Engineer: The surface this nanobody covers is a stretch of strands and flanking loops on the bacterial UPF0301 protein DBW60_04635.

The target sequence is: MKNLTNQIIIAMPHMQDDRFKKSVVLIFEHNMNGATGLIINKEIEKNISSKIINNLNENNDLEINSQIPMYFGGPLASERGLILHNSKGLAKDSIKIANELFLSSHINSIVKAEYMDKCNYKFMLGYAGWSSKQLDSEIENGDWIMQEAYSDFIFNKSGKQMWELAISSLGIEISDISTQGGIS

The starting nanobody is: EVQLVESGGGVVQPGGSLRLSCAASGFPIQLYEMYWYRQAAGIERELIASIDTFGITSYVDSVKGRFTISRDNSENTMYLQMNSLRAEDTGLYYCARLRFDTRSPNGEYPYWGQGTLVTVSS

This is the structural model for those sequences.
Amino acid sequence: MKNLTNQIIIAMPHMQDDRFKKSVVLIFEHNMNGATGLIINKEIEKNISSKIINNLNENNDLEINSQIPMYFGGPLASERGLILHNSKGLAKDSIKIANELFLSSHINSIVKAEYMDKCNYKFMLGYAGWSSKQLDSEIENGDWIMQEAYSDFIFNKSGKQMWELAISSLGIEISDISTQGGIS
Amino acid sequence: EVQLVESGGGVVQPGGSLRLSCAASGFPIQLYEMYWYRQAAGIERELIASIDTFGITSYVDSVKGRFTISRDNSENTMYLQMNSLRAEDTGLYYCARLRFDTRSPNGEYPYWGQGTLVTVSS
């Protein structure tokens, strides 16, 4: 079994599951019992994210800017969050994923990140999960393509650009697929 | 491999205190919501406390004010501080991490520890 921990997986263009169409997913756990990941390229609608941030501020005495973007990490546990970021010193309990790429659960990190020079971050809500061998089977069926997780790629591309760039680097023409998909 | 090992159980008189530990290995506990369950003889396991990724805690009514869940991320360990123990708190205590499949959103796939026995008796 190939271990996909700390890798990204990219949904193939003919992915049928609406929750994963055109998604890029960071896998942060992959073992014999299953896998866990974060969709990293799907921004939550501004009006919805503003309401969520306002509730977090009220419930936790925080001053998070309500205009920051939030990301849909997946449909499971949608009210629980993680922070993907590139600053080693942002939170003492950060888990290193790759060079300049960390996960933190410390909500105060968002407030700190707004005041730190050269700190990039994504505030993620929810996660995606796979039962035992399910992700492995999906890889074997050609539903996903694997890629190394690079901090610059993750933080410097828009969500649509992220998926499109990953797919085009494999020689797959997105316009051809969209035309054929329109026939169905 | 994901493992959870509970410890700290024992025999205590009513009104006493115990601190349970749940040592986790194979994953960083701060990335997951964690739970304490208990099981009395002849009864199904019941959820009694939870702590989410942000550290926000929740309790069932029967333990509120007496039990405190916490975690130490540097030790990868979750705790349950139990005060003012009562006879009805007797049981086998489990820590758990729940796991879900996005394709089966109602499914829970918990990782359980072996449990630690708490006996409250005079």

Analyst: Every structure and binding effect here is computed, and none is measured. Numbering runs sequentially along each chain, with no antibody scheme, and all changes are in the binder.

Engineer: Tyr32 in CDR1 rests on target Phe28 and hydrogen-bonds to Glu29 and Thr36, while Tyr111 in CDR3 touches target Asn33. Does Tyr32Lys + Tyr111His hold on more tightly?

Analyst: Seemingly not; its predicted grip loosens greatly, and no reliable pose emerges. A charged lysine may suit target Phe28 poorly, though either change could be responsible.

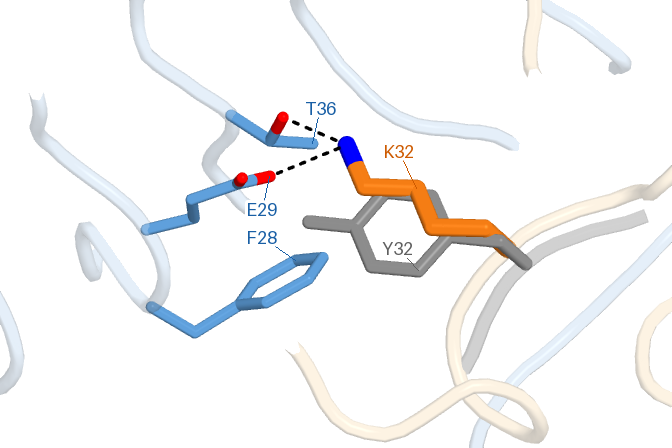
Tyr32Lys near target Phe28, Glu29 and Thr36, with the old side chain gray, the new orange and the target blue. Only one of the repeated predictions is pictured each time, with dashes for its possible hydrogen bonds; the description keeps to bonds found in a majority of the models.

Engineer: Is Tyr32Gln + Phe54Tyr + Asp101Tyr + Thr102Ile favourable or unfavourable? Phe54 in CDR2 contacts target Gly81, Ile107 and Phe123. In CDR3, Asp101 hydrogen-bonds to target Ser131, and Thr102 to target Arg19 and Gly129.

Analyst: Strongly unfavourable, by prediction. All three loops change, and without a trustworthy structure the cause stays open.

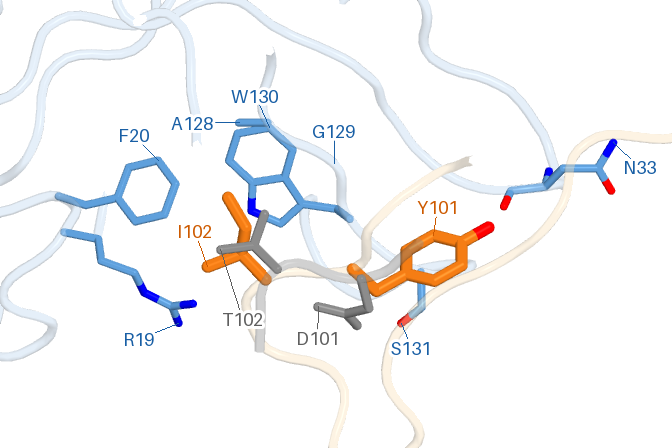
Thr102Ile and Asp101Tyr near target Arg19, Gly129 and Ser131.

Engineer: Does Phe27Leu + Phe100Ile + Asp101Leu + Tyr111Phe hurt or help? Phe27 grazes target Glu29, and Phe100 lies against target Leu76.

Analyst: It hurts predicted binding badly, leaving the placement uncertain. Leucine cannot make Asp101's side-chain hydrogen bonds, which may contribute.

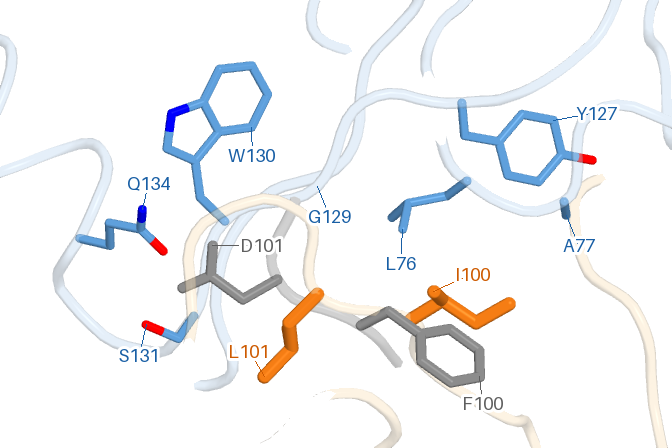
Asp101Leu and Phe100Ile near target Leu76, Trp130 and Ser131.

Engineer: Thr53 hydrogen-bonds to target Gly81 and Ser105 and touches Leu82. Is Tyr32Phe + Thr53His + Phe100Pro + Thr102Ala tighter or looser than the best design so far?

Analyst: Much looser in the model, with no dependable pose. Three hydrogen-bonding hydroxyls disappear together, a possible cost.

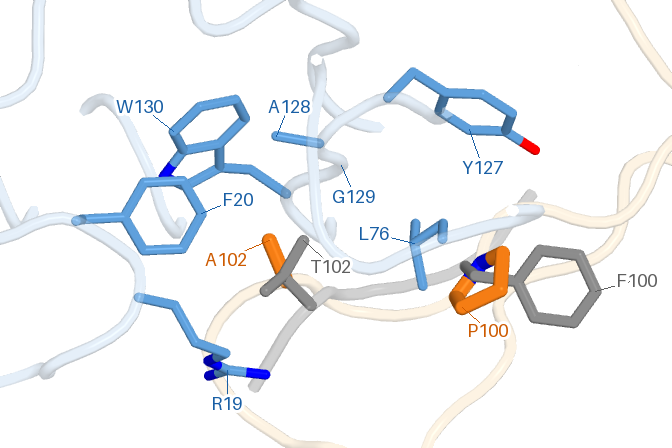
Thr102Ala and Phe100Pro near target Arg19, Leu76 and Gly129.

Engineer: Leu31 nestles among target Phe28, Leu82, Ile95 and Leu103. Ile56 brushes target Asn60, and binder Pro105 has no lasting contact. Does Leu31Ile + Tyr32Asp + Ile56Tyr + Pro105Leu grip harder?

Analyst: Seemingly not; predicted binding falls sharply and the pose is unresolved. The aspartate might repel target Glu29.

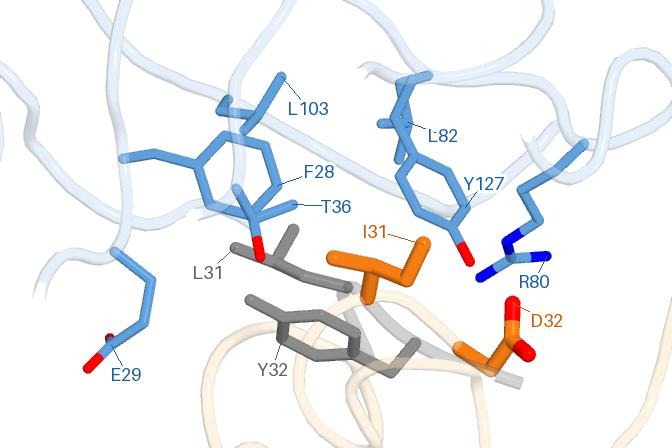
Leu31Ile and Tyr32Asp near target Phe28, Glu29 and Leu82.

Engineer: Arg97 forms a salt bridge with target Glu29. Is Phe54Val + Arg97Gly + Phe100Pro + Thr102Lys favourable?

Analyst: It is predicted to be very unfavourable, with no credible complex. Losing both the bridging charge and two aromatic rings plausibly matters.

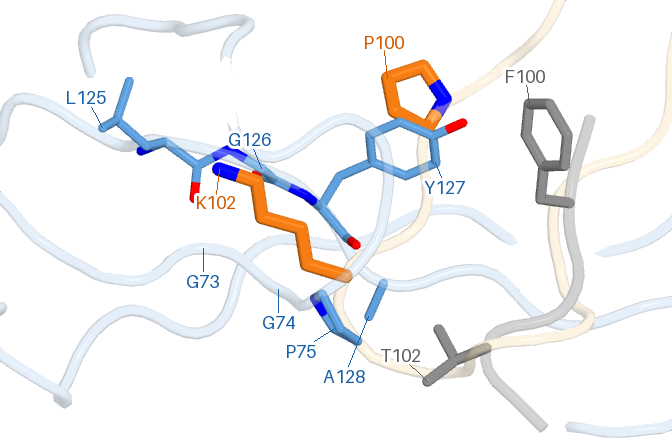
Thr102Lys and Phe100Pro, laid onto the earlier design's pose, near target Pro75 and Tyr127.

Engineer: Does Phe54Ser alone, replacing the ring against target Ile107 and Phe123, help or hurt?

Analyst: It hurts severely in the prediction, and the binder finds no convincing position. Small, polar serine probably leaves that hydrophobic patch uncovered.

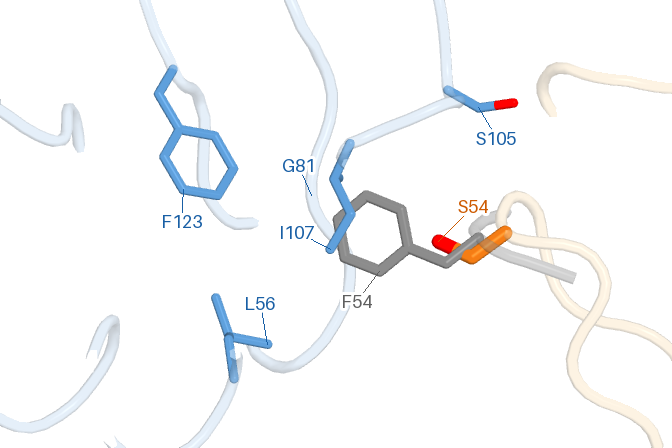
Phe54Ser near target Gly81, Ile107 and Phe123.

Engineer: Glu33 forms a salt bridge with target Arg80, while binder Asp52 has no regular partner. Is Glu33Gln + Asp52Leu tighter or looser?

Analyst: Far looser, as computed, with an uncertain pose. Two negative charges vanish near that arginine, but their effects cannot be separated.

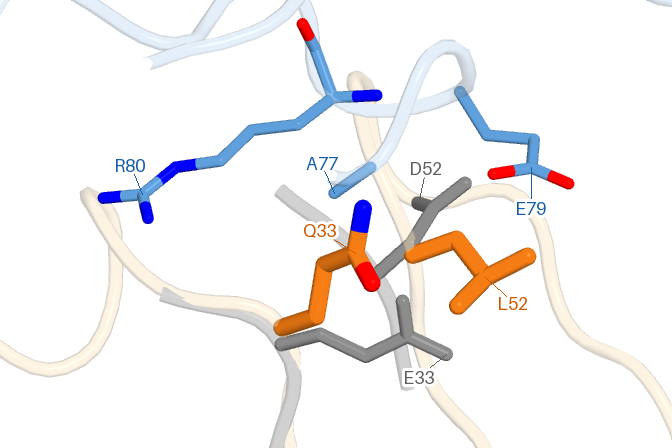
Glu33Gln and Asp52Leu near target Glu79 and Arg80.

Engineer: Thr102 touches target Arg19, Phe20 and Pro75, and its hydroxyl bonds to the Gly129 backbone. Does Thr102Val hold more tightly?

Analyst: Seemingly not; its modelled grip is far weaker, without a reliable pose. Valine has nearly threonine's shape, so the missing hydrogen bond is the likely cause.

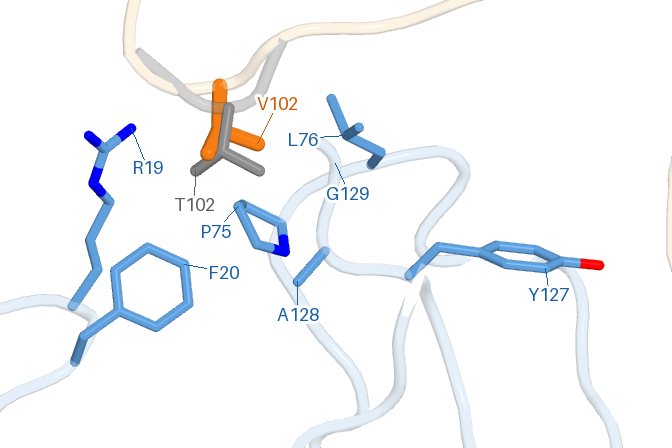
Thr102Val near target Arg19, Phe20 and Gly129.

Engineer: Leu31 and Tyr32 both lean on target Phe28. Is Leu31Val + Tyr32Leu favourable or unfavourable?

Analyst: Highly unfavourable by prediction, with no clear placement. Shorter valine may underfill the hydrophobic site, though this pair cannot establish that. The start remains the best design so far.

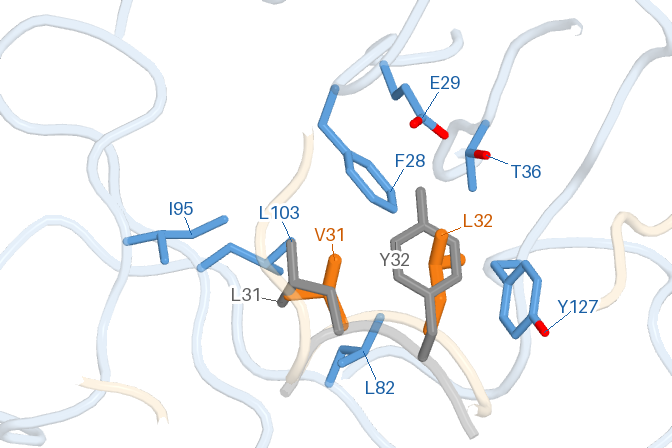
Leu31Val and Tyr32Leu near target Phe28, Leu82 and Leu103.

Engineer: Pro28 touches target Ile95, and Phe54 covers target Ile107 and Phe123. Does Pro28Ser + Phe54Trp hurt or help?

Analyst: It helps predicted binding, and both changes carry forward. Ser28 still touches Ile95. Trp54 keeps the old contacts, adds target Leu56, Arg80 and Leu125, and hydrogen-bonds to the Gly81 backbone. The side chains of binder Gln30 and Arg71 now bond to target Ser105. The larger ring probably fills the patch better, although serine may contribute.

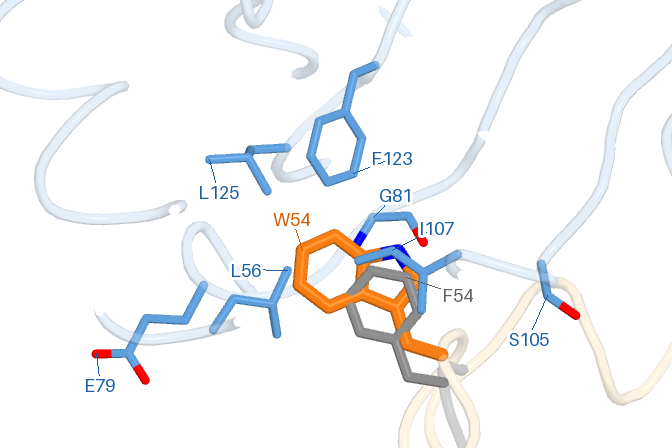
Phe54Trp near target Leu56, Gly81, Phe123 and Leu125.

Engineer: Is Ser58Lys + Phe100Pro + Thr102His + Pro110Leu tighter or looser than that design? Ser58 and Pro110 lack stable contacts, Phe100 touches target Leu76, and Thr102 bonds to target Gly129.

Analyst: Tighter in the model, so all four are kept. His102 preserves threonine's hydrogen bonds and adds target Leu76 and Trp130, while Pro100 adds target Tyr127. That packing may outweigh Lys58 approaching the like-charged target Arg80, and Asp101 losing its bonds to target Ser131. Leu110 finds no consistent partner.

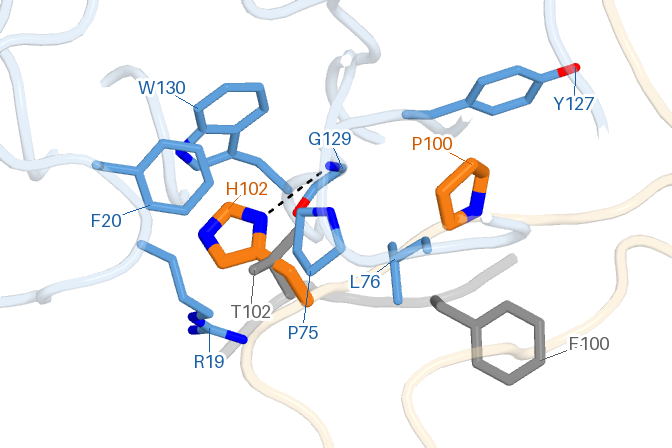
Thr102His and Phe100Pro near target Leu76, Tyr127 and Trp130.

Engineer: Arg97 still pairs with target Glu29, and Asp101 rests on target Ser131. Does Arg97Gly + Asp101Asn hold on more tightly?

Analyst: Seemingly not; its predicted grip loosens greatly. Asn101 gains a bond to the Ser131 backbone, but Gly97 loses contact and CDR1's contacts shift. The lost salt bridge is a likely cause, though it is not isolated.

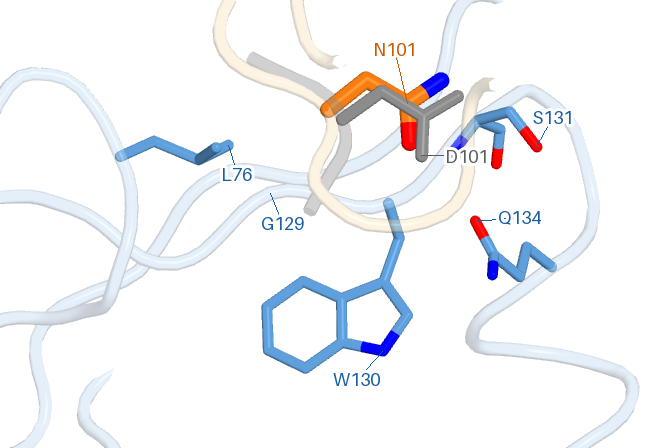
Asp101Asn near target Trp130, Ser131 and Gln134.

Engineer: Is Tyr32Leu alone favourable? The tyrosine contacts target Phe28 and hydrogen-bonds to Glu29 and Thr36.

Analyst: It looks neutral in the prediction and is not kept. Leu32 touches target Phe28 and Tyr127, perhaps offsetting the lost bonds. This casts suspicion on Leu31Val in the earlier pair, although the surrounding design differs.

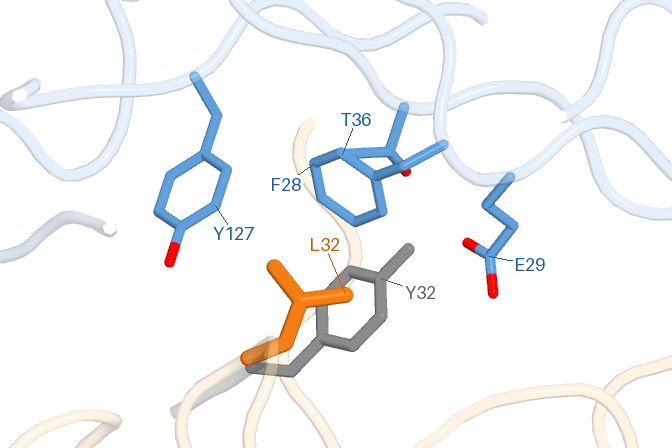
Tyr32Leu near target Phe28, Glu29, Thr36 and Tyr127.

Engineer: Glu33 now only skims target Arg80 and Tyr127. Does Glu33Pro help or hurt?

Analyst: It helps modelled binding and carries forward. Pro33 sits against both residues. With the salt bridge already gone, a compact ring probably adds packing at little cost, and it may stiffen CDR1.

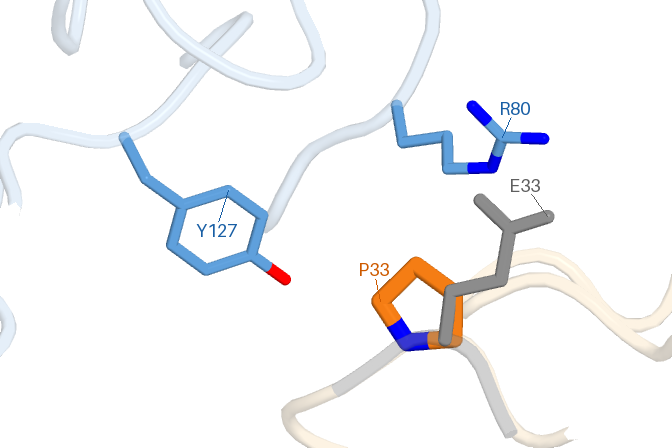
Glu33Pro near target Arg80 and Tyr127.

Engineer: Leu31 occupies the site around target Leu82, and Tyr32 bonds to target Glu29 and Thr36. Is Leu31Ser + Tyr32Gln tighter or looser?

Analyst: Far looser by prediction, with no trustworthy pose. Two polar side chains probably cover the surface around target Phe28 poorly.

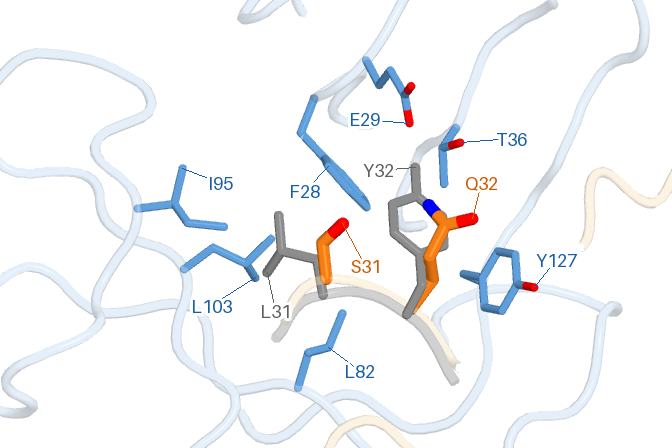
Leu31Ser and Tyr32Gln near target Phe28, Leu82 and Ile95.

Engineer: Gln30 bonds to target Asp93 and Ser105, Arg99 grazes target Asn33, and binder Ser104 has no lasting contact. Does Gln30Asn + Tyr32Phe + Arg99Ile + Ser104Arg grip harder?

Analyst: Seemingly not; its expected grip loosens. Asn30 bonds to Asp93 but holds Ser105 only through its own backbone. Phe32 keeps tyrosine's packing without the hydrogen bonds, and Ile99 and Arg104 add no contacts. Binder Pro33 and Pro100 also leave target Tyr127, so several losses may accumulate.

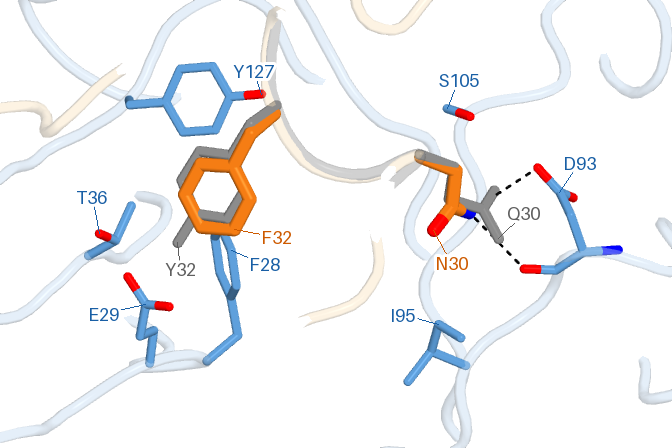
Gln30Asn and Tyr32Phe near target Glu29, Asp93 and Ser105.

Engineer: Is Ser28Tyr + Gln30His + Leu31Ile + Trp54Val favourable or unfavourable? The old residues touch target Ile95, Ser105, Leu103 and the Phe123 patch, respectively.

Analyst: Strongly unfavourable, as computed. Tyr28 and His30 both touch target Ile95, but Ile31 loses target Leu103, and Val54 retains only target Ile107. Underfilling both hydrophobic sites is the likely reason.

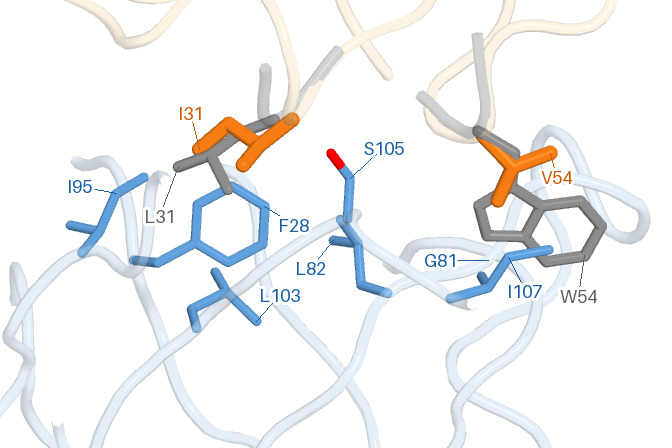
Trp54Val and Leu31Ile near target Leu82, Leu103 and Ile107.

Engineer: Which design is best overall?

Analyst: The one carrying Pro28Ser + Glu33Pro + Phe54Trp + Ser58Lys + Phe100Pro + Thr102His + Pro110Leu. It is predicted to bind far better than the start, with moderate confidence in its interface.

Its sequence is: EVQLVESGGGVVQPGGSLRLSCAASGFSIQLYPMYWYRQAAGIERELIASIDTWGITKYVDSVKGRFTISRDNSENTMYLQMNSLRAEDTGLYYCARLRPDHRSPNGEYLYWGQGTLVTVSS

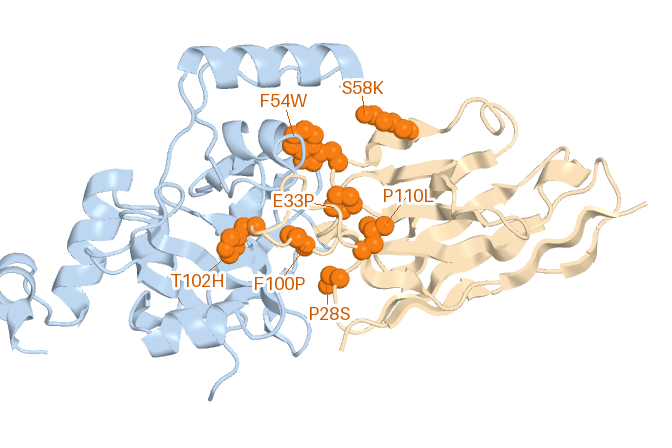
The final complex, with the target pale blue, the binder pale orange and the changed side chains as orange spheres.

Engineer: What does this target want from a binder?

Analyst: The predictions favour filling two hydrophobic sites, with leucine at binder position 31 against target Phe28, Leu82 and Leu103, and a large aromatic at 54, preferably tryptophan, against target Ile107 and Phe123. At 102 they favour a hydrogen-bond donor, histidine or threonine, for the target's Gly129 backbone.

Around these, they favour prolines at 33 and 100 beside target Tyr127, Arg97 opposite target Glu29, and Gln30 bonding to target Ser105. Position 32 accepts tyrosine or leucine.

The clearest things to avoid are a small polar residue at 54 and the loss of the donor at 102. Shrinking Leu31 or removing Arg97 also looks risky, though that evidence, like the support for Gln30, Trp54, Pro100 and His102, comes from combined changes.